# Binding a strand and its neighbouring helices on acyl-coenzyme A thioesterase 13

The surface covered by the binder ran along an exposed β-strand and across the helices and loops beside it. It belonged to the HotDog-fold thioesterase domain of acyl-coenzyme A thioesterase 13 from Asteroideae. All structures and outcomes described here were computed, and remain plausible but unverified predictions.

Target sequence: MTTTVVSKELLPETAANVTRFITHCGGGPEVSEKYEGEGFSSDLIRSVLKVQHIHRGRVTCILTVKPYVCNAYNTFHGGAVGSIAEMVAIACARTVVKTDKELFLGELSISYLAAAVSQAEVIVDASIVRSGRNLTVVAIEFKLKDSERLNYLCRATFYNMPVASL

Starting minibinder, 67 residues: GYHVRIRFIPKSDRPPAPPRFLPSRAYLEALDRARTPEEKERAWQDHLDARYAERGVTPIVTVTPLS

Structure prediction before any mutation:
């Protein structure tokens, strides 16, 4: 999976910024360079998260549950669910919230419905629930790619803060 | 299953730093050396603590069982 689909309604700069954010936060080339020559497998240092679609108000990514995001029992670590949900939620919010506002994560809720096993491919699908002047709410669903079973259901609440007031 | 709610409290009036990619080099090296489940969970916990410290936030976590 190497091709990202971008909606034509988005400015090219917005789409590029979202892609760079996910790639940097998701362990793109920077992480690979840090671990080159150390004996780590390419699977261990590769990004777990690749952007699939970018639309106004919706971002989907493909997550591969690699060992470094797993707990000791080889399932997707509960803490990593939260981290990935936040990253994709920020990306989604940036398709509608302009850069003159900071996105301040005030709350993240997660329902752990079923554990994803190691090497599972998971669609992480974030969409805007509400975007107003002061508040942006994003829903994030983690569904197994093969079965479409919902494993984790998340909600992120951001406060939209004027950059000058921060 | 269970439900988790995390509220993020800034440690100061300055805006929190944006989140950074997981994993860190320190985490990966600790994970590579770990030989027991306890050592693996310690590596994860140290990693998570470092990430929250970088952001300047205190997470307040509530866990509720799903019925």
């Amino acid at each position: 999976m190497t091709t990202t689909v971008v909606s034509k309604e988005l400015l090219p700069e917005t789409a590029a910024n979202v892609t760079r954010f996910i790639t940097h936060c998701g362990g793109g080339p920077e992480v690979s360079e840090k671990y080159e020559g150390e004996g780590f497998s390419s699977d261990l240092i590769r990004s777990v998260l690749k952007v699939q679609h970018i639309h106004r108000g919706r971002v989907t990514c493909i997550l591969t549950v690699k060992p470094y995001v797993c707990n000791a029992y080889n399932t997707f670590h509960g803490g990593a669910v939260g981290s990935i949900a936040e990253m994709v939620a920020i990306a989604c919010a940036r398709t509608v919230v302009k850069t003159d506002k900071e996105l301040f994560l005030g709350e993240l809720s997660i329902s752990y419905l079923a554990a994803a096993v190691s090497q599972a491919e998971v669609i992480v699908d974030a969409s805007i629930v509400r975007s107003g002047r002061n508040l942006t709410v994003v829903a994030i669903e983690f569904k197994l790619k093969d079965s479409e079973r919902l494993n984790y259901l998340c909600r992120a609440t951001f406060y939209n803060m004027p950059v000058a007031s921060l | 299953g269970y439900h988790v709610r995390i509220r993020f409290i800034p440690k100061s009036d300055r805006p929190p730093a944006p989140p950074r990619f997981l994993p860190s080099r320190a985490y990966l090296e600790a994970l590579d050396r770990a030989r027991t489940p306890e050592e693996k969970e310690r590596a994860w916990q140290d990693h998570l603590d470092a990430r929250y410290a970088e952001r300047g936030v205190t997470p307040i976590v509530t866990v509720t069982p799903l019925s």

The binder's first strand paired with the target strand from Gly106 to Tyr112, while a proline-rich loop and two helices supplied further contacts. Each mutant was made from, and compared with, the running best, initially this starting design.

## The loop, strand and helices

The first mutant was F21I+R25M+W44K. Binder Phe21 had rested on target Cys25 and Gly26, Arg25 had formed a salt bridge with target Glu38, and Trp44 had covered target His77, Gly79 and Ala80. This binder was predicted to fall far short of the running best in binding. It could not be placed reliably on the target, and no single substitution could be blamed.

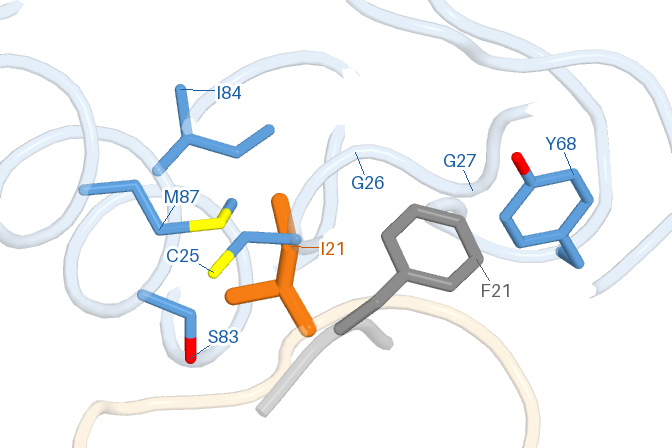
F21I laid onto the earlier pose, with the old side chain gray, the new one orange, and target Cys25, Gly26, Gly27, Tyr68, Ser83, Ile84 and Met87 blue. These views use one predicted model apiece and draw its polar contacts as dashes; the description keeps to bonds found in a majority of the models.

F8I+R20E+E41D altered binder Phe8, which lay along target Leu105 to Glu107; Arg20, near the like charge of target Lys34; and Glu41, hydrogen-bonded to target His77. The substitutions made predicted binding much weaker. No dependable pose emerged, and any relief of charge repulsion was presumably outweighed.

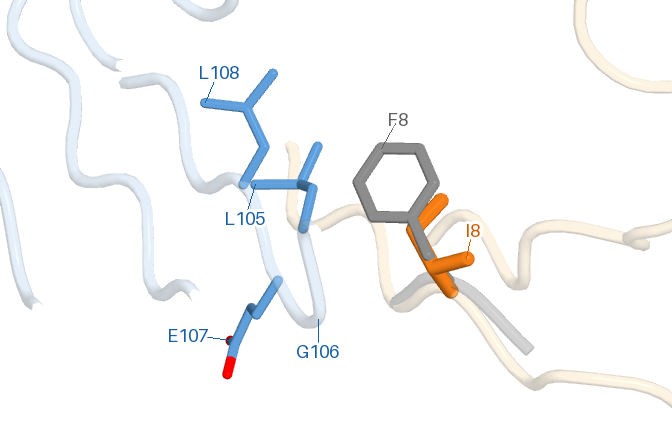
F8I with target Leu105, Gly106, Glu107 and Leu108.

Y27F removed the hydroxyl of binder Tyr27, which had hydrogen-bonded to the backbone of target Tyr68. The modelled grip tightened, and this mutant became the running best. Phe27 only grazed that tyrosine, but new contacts appeared elsewhere, including binder Phe8 with target Leu108 and binder Phe21 with target Ser83. Releasing the hydrogen bond may have let the binder settle more favorably.

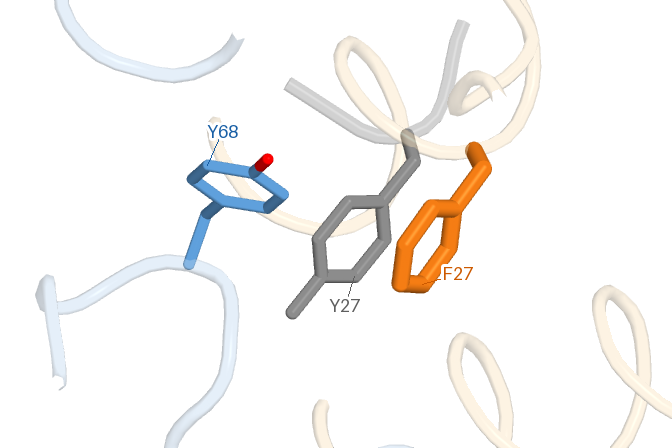
Y27F with target Tyr68.

K11R+R42A+P65D changed binder positions in the loop, second helix and second strand, none in lasting contact with the target. Predicted recognition was intact. The new residues also stayed clear of the target, which probably explained the tolerance, and they were not kept.

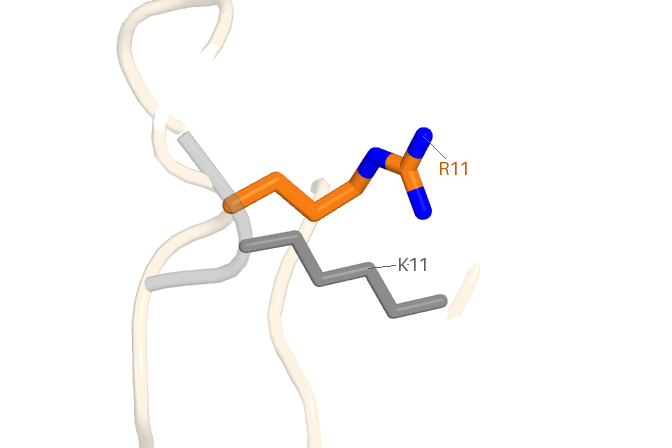
K11R, with no target residue close enough to draw.

W44L replaced binder Trp44, which by then lay against target Val69, His77 and Ala80 and hydrogen-bonded to the Cys70 backbone. Computed binding afterwards was essentially unchanged, and tryptophan was retained. Leu44 made no lasting contact, but the pose shifted and binder Phe8 and Pro19 reached target Phe104, perhaps compensating.

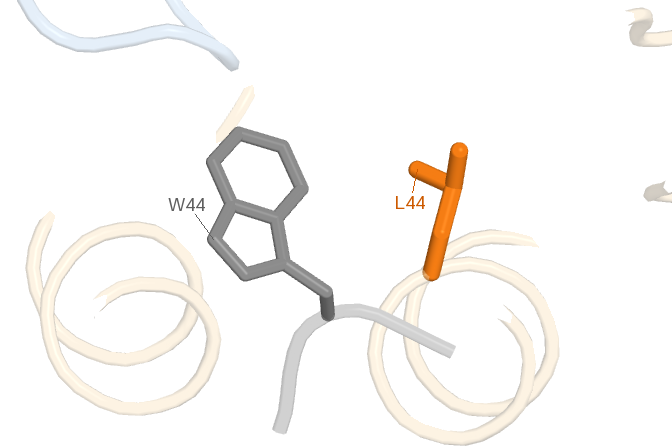
W44L, with the old binder laid onto the new pose and no target residue close enough to draw.

R25M+E29L+R51F put hydrophobic side chains at three charged positions in the binder's helices, none then steadily touching the target. This binder was predicted to underperform the running best by a wide margin. Phe51 merely brushed target Glu86, and binder Phe21 left target Ile90. The substitutions may have exposed nonpolar surface without burying it against a partner.

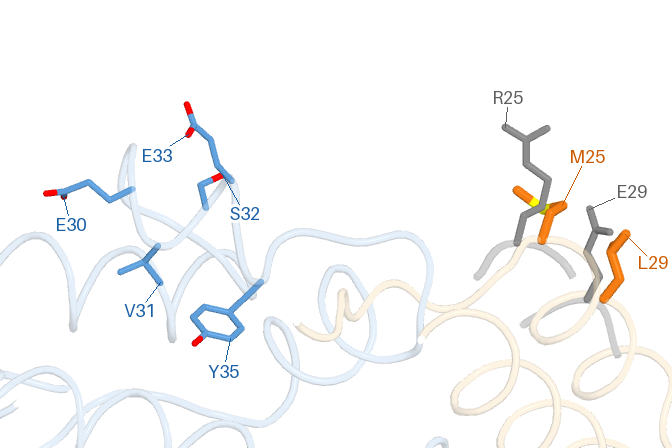
R25M and E29L with target Glu30, Val31, Ser32, Glu33 and Tyr35.

A30R placed a long, charged side chain at binder Ala30, a first-helix residue without a stable target partner. It made no appreciable difference to predicted binding and was not kept. Arg30 found no partner either, probably facing solvent.

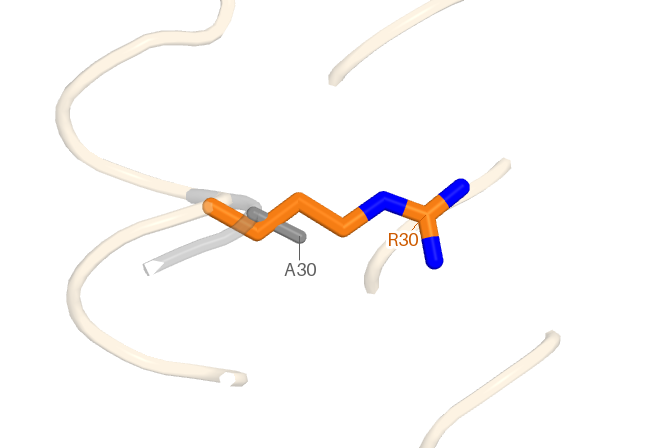
A30R, with no target residue within drawing range.

K11R+A17G+A30R changed binder Lys11 and Ala17 in the loop and Ala30 in the first helix, all without steady target contacts. The predicted grip tightened, and all three substitutions were carried forward. Gly17 lightly touched target Glu102, and in a shifted pose binder Phe21 traded target Met87 and Ile90 for Gly82 and a hydrogen bond from its own backbone to Ser83. Glycine's flexibility may have let the loop resettle, since both arginines had appeared in neutral mutants, but A17G was never tested alone.

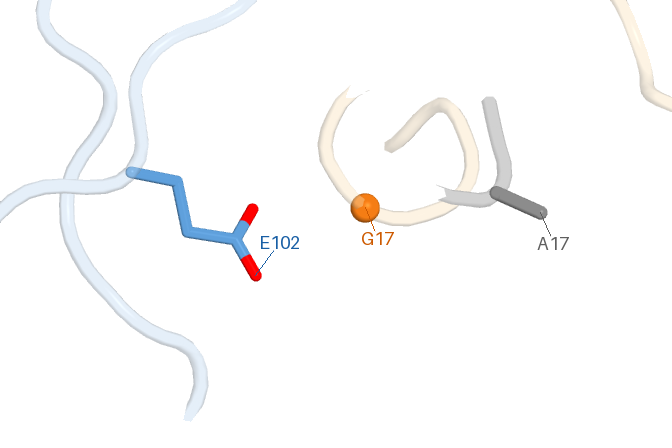
A17G with target Glu102.

P18M+R20L+R25N followed. Binder Pro18 had skimmed target Leu103, and binder Arg25 had skimmed target Glu38 to Phe40 and Tyr68. Binder Arg20 had lain against target Phe21 and Gly26, hydrogen-bonding to the latter's backbone. Modelled recognition was far poorer. The Leu20 backbone bonded to target Glu86 and Asn25 to target Ser41, but the binder moved and its His3 lost a hydrogen bond to target Ile110. The new bonds apparently did not repay the displacement.

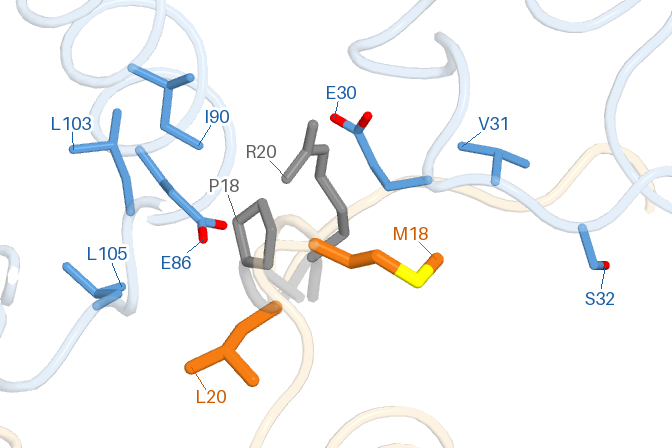
R20L and P18M with target Glu30, Val31, Ser32, Glu86, Ile90, Leu103 and Leu105.

R42A truncated binder Arg42, which had no lasting target contact from the second helix. Predicted binding afterwards was about the same, and the running best stood. Ala42 remained out of contact, suggesting that this side chain mattered little, although binder Phe21 lost its hydrogen bond to target Ser83.

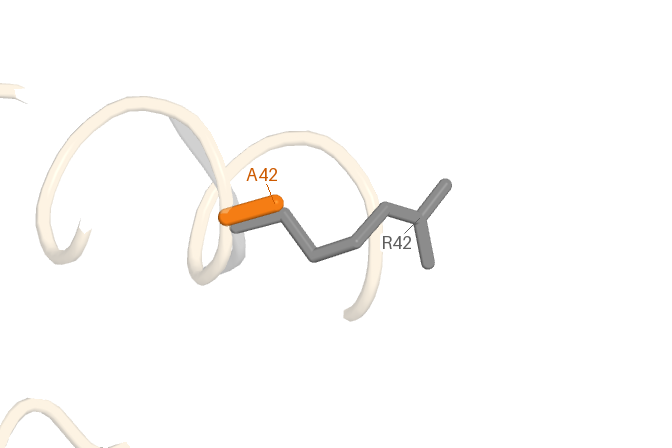
R42A, with no target residue near enough to show.

## The paired strand and the first helix

V4D introduced a charge at binder Val4, which paired through its backbone with target Ile110 and leaned on target Tyr112. This binder was predicted to bind far less well than the running best. Asp4 kept both contacts and even hydrogen-bonded to the tyrosine, but the pose shifted and binder Phe21 lost its bonds to target Ser83 and Glu86. Aspartate is costly to desolvate and favors strands less than valine does, and either property could have contributed.

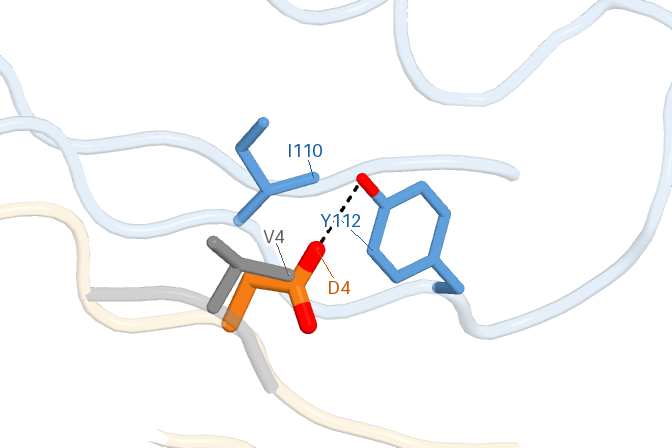
V4D with target Ile110 and Tyr112.

D32A removed the carboxylate of binder Asp32, a first-helix residue hydrogen-bonded to target Asn71 and His77. It made computed binding much weaker. Ala32 held no contact, and the binder shifted, its Phe21 leaving target Gly82 and Ser83. The aspartate's directional bonds probably helped to position the helix and the loop before it.

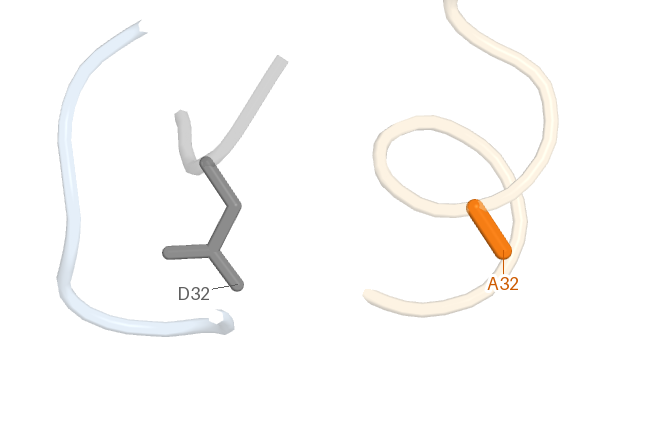
D32A, with the old binder laid onto the new pose and no target residue close enough to draw.

Y2F removed the hydroxyl of binder Tyr2, which met target Tyr112 through both packing and backbone pairing. The predicted grip neither tightened nor loosened, and tyrosine stayed. Phe2 kept only the backbone bond, suggesting that strand pairing mattered more here than the side-chain contact.

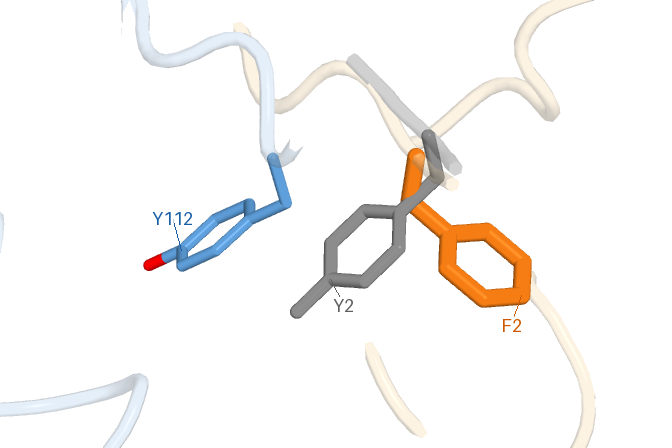
Y2F with target Tyr112.

## The loop against the target's helices

L22W enlarged binder Leu22, a loop residue resting on target Tyr35. In this mutant, predicted recognition was much poorer. Trp22 lay instead against target Cys25 and Ile45, in a shifted pose that drew binder Arg20 off target Gly26 and binder Phe21 off target Gly82 and Ser83. The indole probably could not fit where leucine had.

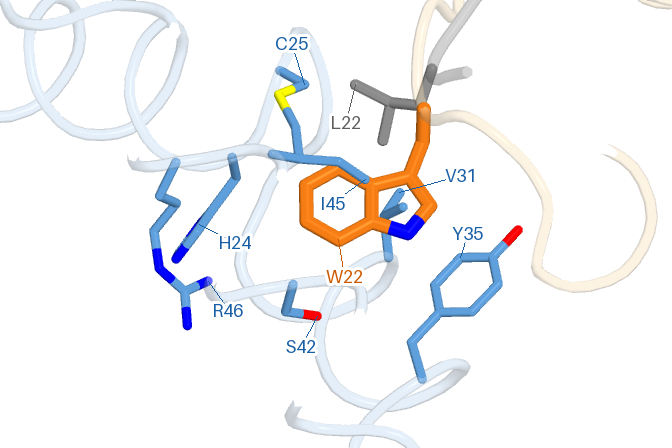
L22W, with the old binder laid onto the new pose, among target His24, Cys25, Val31, Tyr35, Ser42, Ile45 and Arg46.

L22A shortened the same leucine, removing most of the side chain that had met target Tyr35. Modelled binding afterwards was greatly reduced. Ala22 only grazed target His24 and Cys25, and the same neighbouring loop contacts were lost. With both larger and smaller residues disfavored, the position appeared to need a hydrophobic side chain of intermediate size.

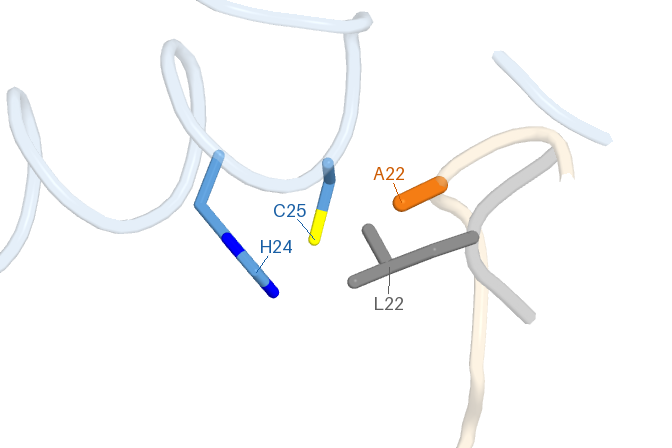
L22A, with the old binder laid onto the new pose, beside target His24 and Cys25.

## The two helices and the strand edge

Y52D replaced binder Tyr52, a second-helix residue with no steady target contact. This binder was predicted to outperform the running best, and took its place. Asp52 made no lasting contact either, but binder Pro15 gained target Glu102, and binder Phe21 gained target Phe21 and Gly26 while losing Gly82. The benefit seemed indirect, and the contacts did not reveal its cause.

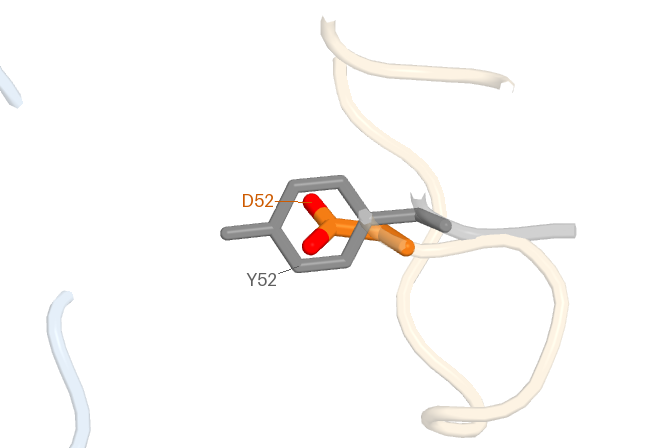
Y52D, with no target residue within drawing range.

L28Y altered binder Leu28, which nestled from the first helix among target Phe40, His77, Gly79 and Ala80. The substitution made predicted binding far weaker. Tyr28 lay against target Phe40, Leu44 and Tyr68, and the displaced binder lost the contact between its Pro15 and target Glu102. The long, polar-tipped ring was probably too large for leucine's site.

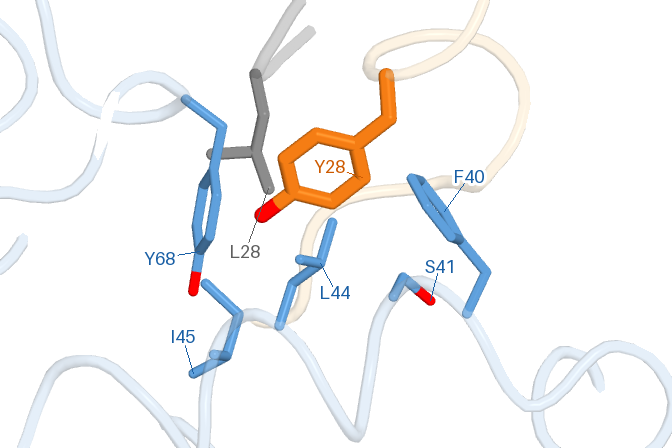
L28Y, with the old binder laid onto the new pose, among target Phe40, Ser41, Leu44, Ile45 and Tyr68.

R5E+F21I+L28I changed that leucine along with binder Arg5, salt-bridged to target Glu107, and binder Phe21, which contacted target Phe21, Gly26, Ser83, Glu86, Met87 and Ile90. The computed grip loosened sharply. Glu5 lost the salt bridge, Ile21 retained only target Glu86 and Met87, and Ile28 scarcely reached target Ser41 and Leu44. Charge repulsion and poorer hydrophobic fit were both plausible, but could not be separated.

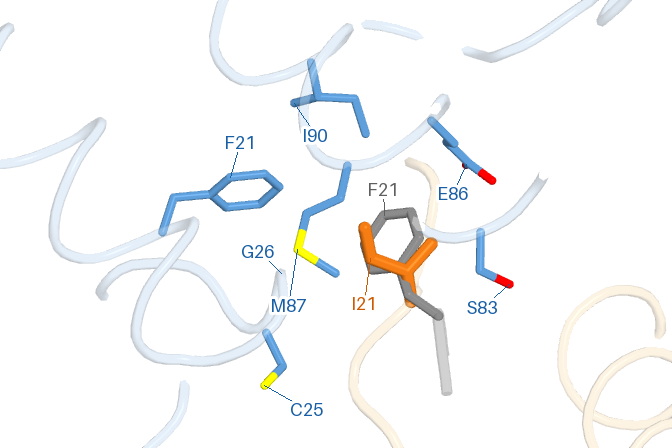
F21I with target Phe21, Cys25, Gly26, Ser83, Glu86, Met87 and Ile90.

Y2F+W44L+L66V changed binder Tyr2, paired with target Tyr112; Trp44, now against target Ile110; and Leu66, in glancing contact with target Ser111 to Leu113. Predicted recognition was far poorer. Phe2 kept its backbone bond, Leu44 and Val66 held no contacts, and binder Asp32 lost its bond to target Asn71. Y2F and W44L had each been neutral, but in earlier designs, so the loss could not be assigned to L66V. Together the three may have thinned the packing along the target strand.

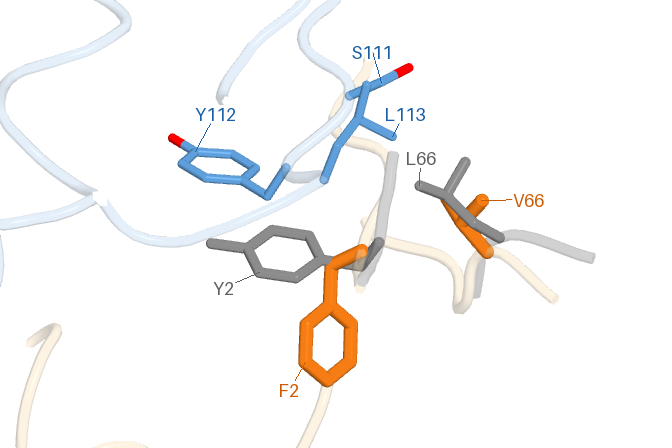
Y2F and L66V with target Ser111, Tyr112 and Leu113.

## The interface as a whole

The best design overall carried K11R+A17G+Y27F+A30R+Y52D. It was predicted to bind far better than the start, and its interface was modelled with confidence.

Final sequence: GYHVRIRFIPRSDRPPGPPRFLPSRAFLERLDRARTPEEKERAWQDHLDARDAERGVTPIVTVTPLS

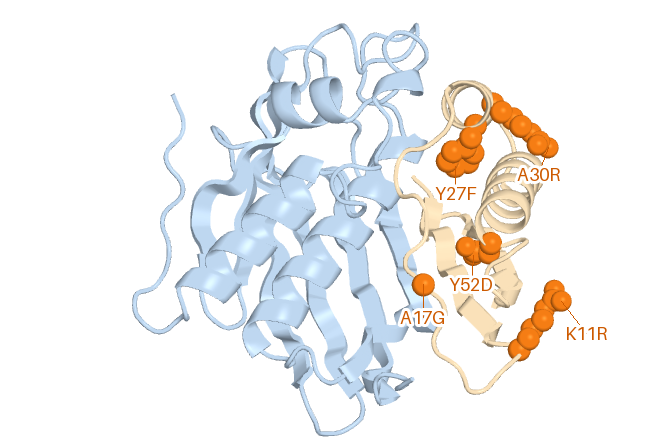
The final complex, with the target pale blue, the binder pale orange, and side chains that differ from the start as orange spheres.

The predictions favored a binder strand whose residues 2, 4, 6 and 8 paired with target Tyr112, Ile110, Leu108 and Gly106. Nonpolar valine suited position 4, whereas position 2 accepted tyrosine or phenylalanine. Binder Arg5 complemented target Glu107, binder Phe8 covered target Leu105, and binder Pro10 and Pro16 lay on target Phe104, although none of these was tested singly.

Beyond the strand, the predictions favored leucine at binder positions 22 and 28, and Asp32 as a hydrogen-bonding partner for target Asn71 and His77. The best design also kept the aromatic binder Phe21 against the target's helices and a salt bridge from binder Arg51 to target Glu86, both changed only in combinations. Phenylalanine was preferred to tyrosine at position 27 and, away from the contact surface, aspartate to tyrosine at 52.

The changes to avoid, on these predictions, were an acidic residue at binder position 4, bulky rings at 22 or 28, and truncation at 22 or 32. Replacing several charged helix residues with hydrophobic ones at once was also disfavored.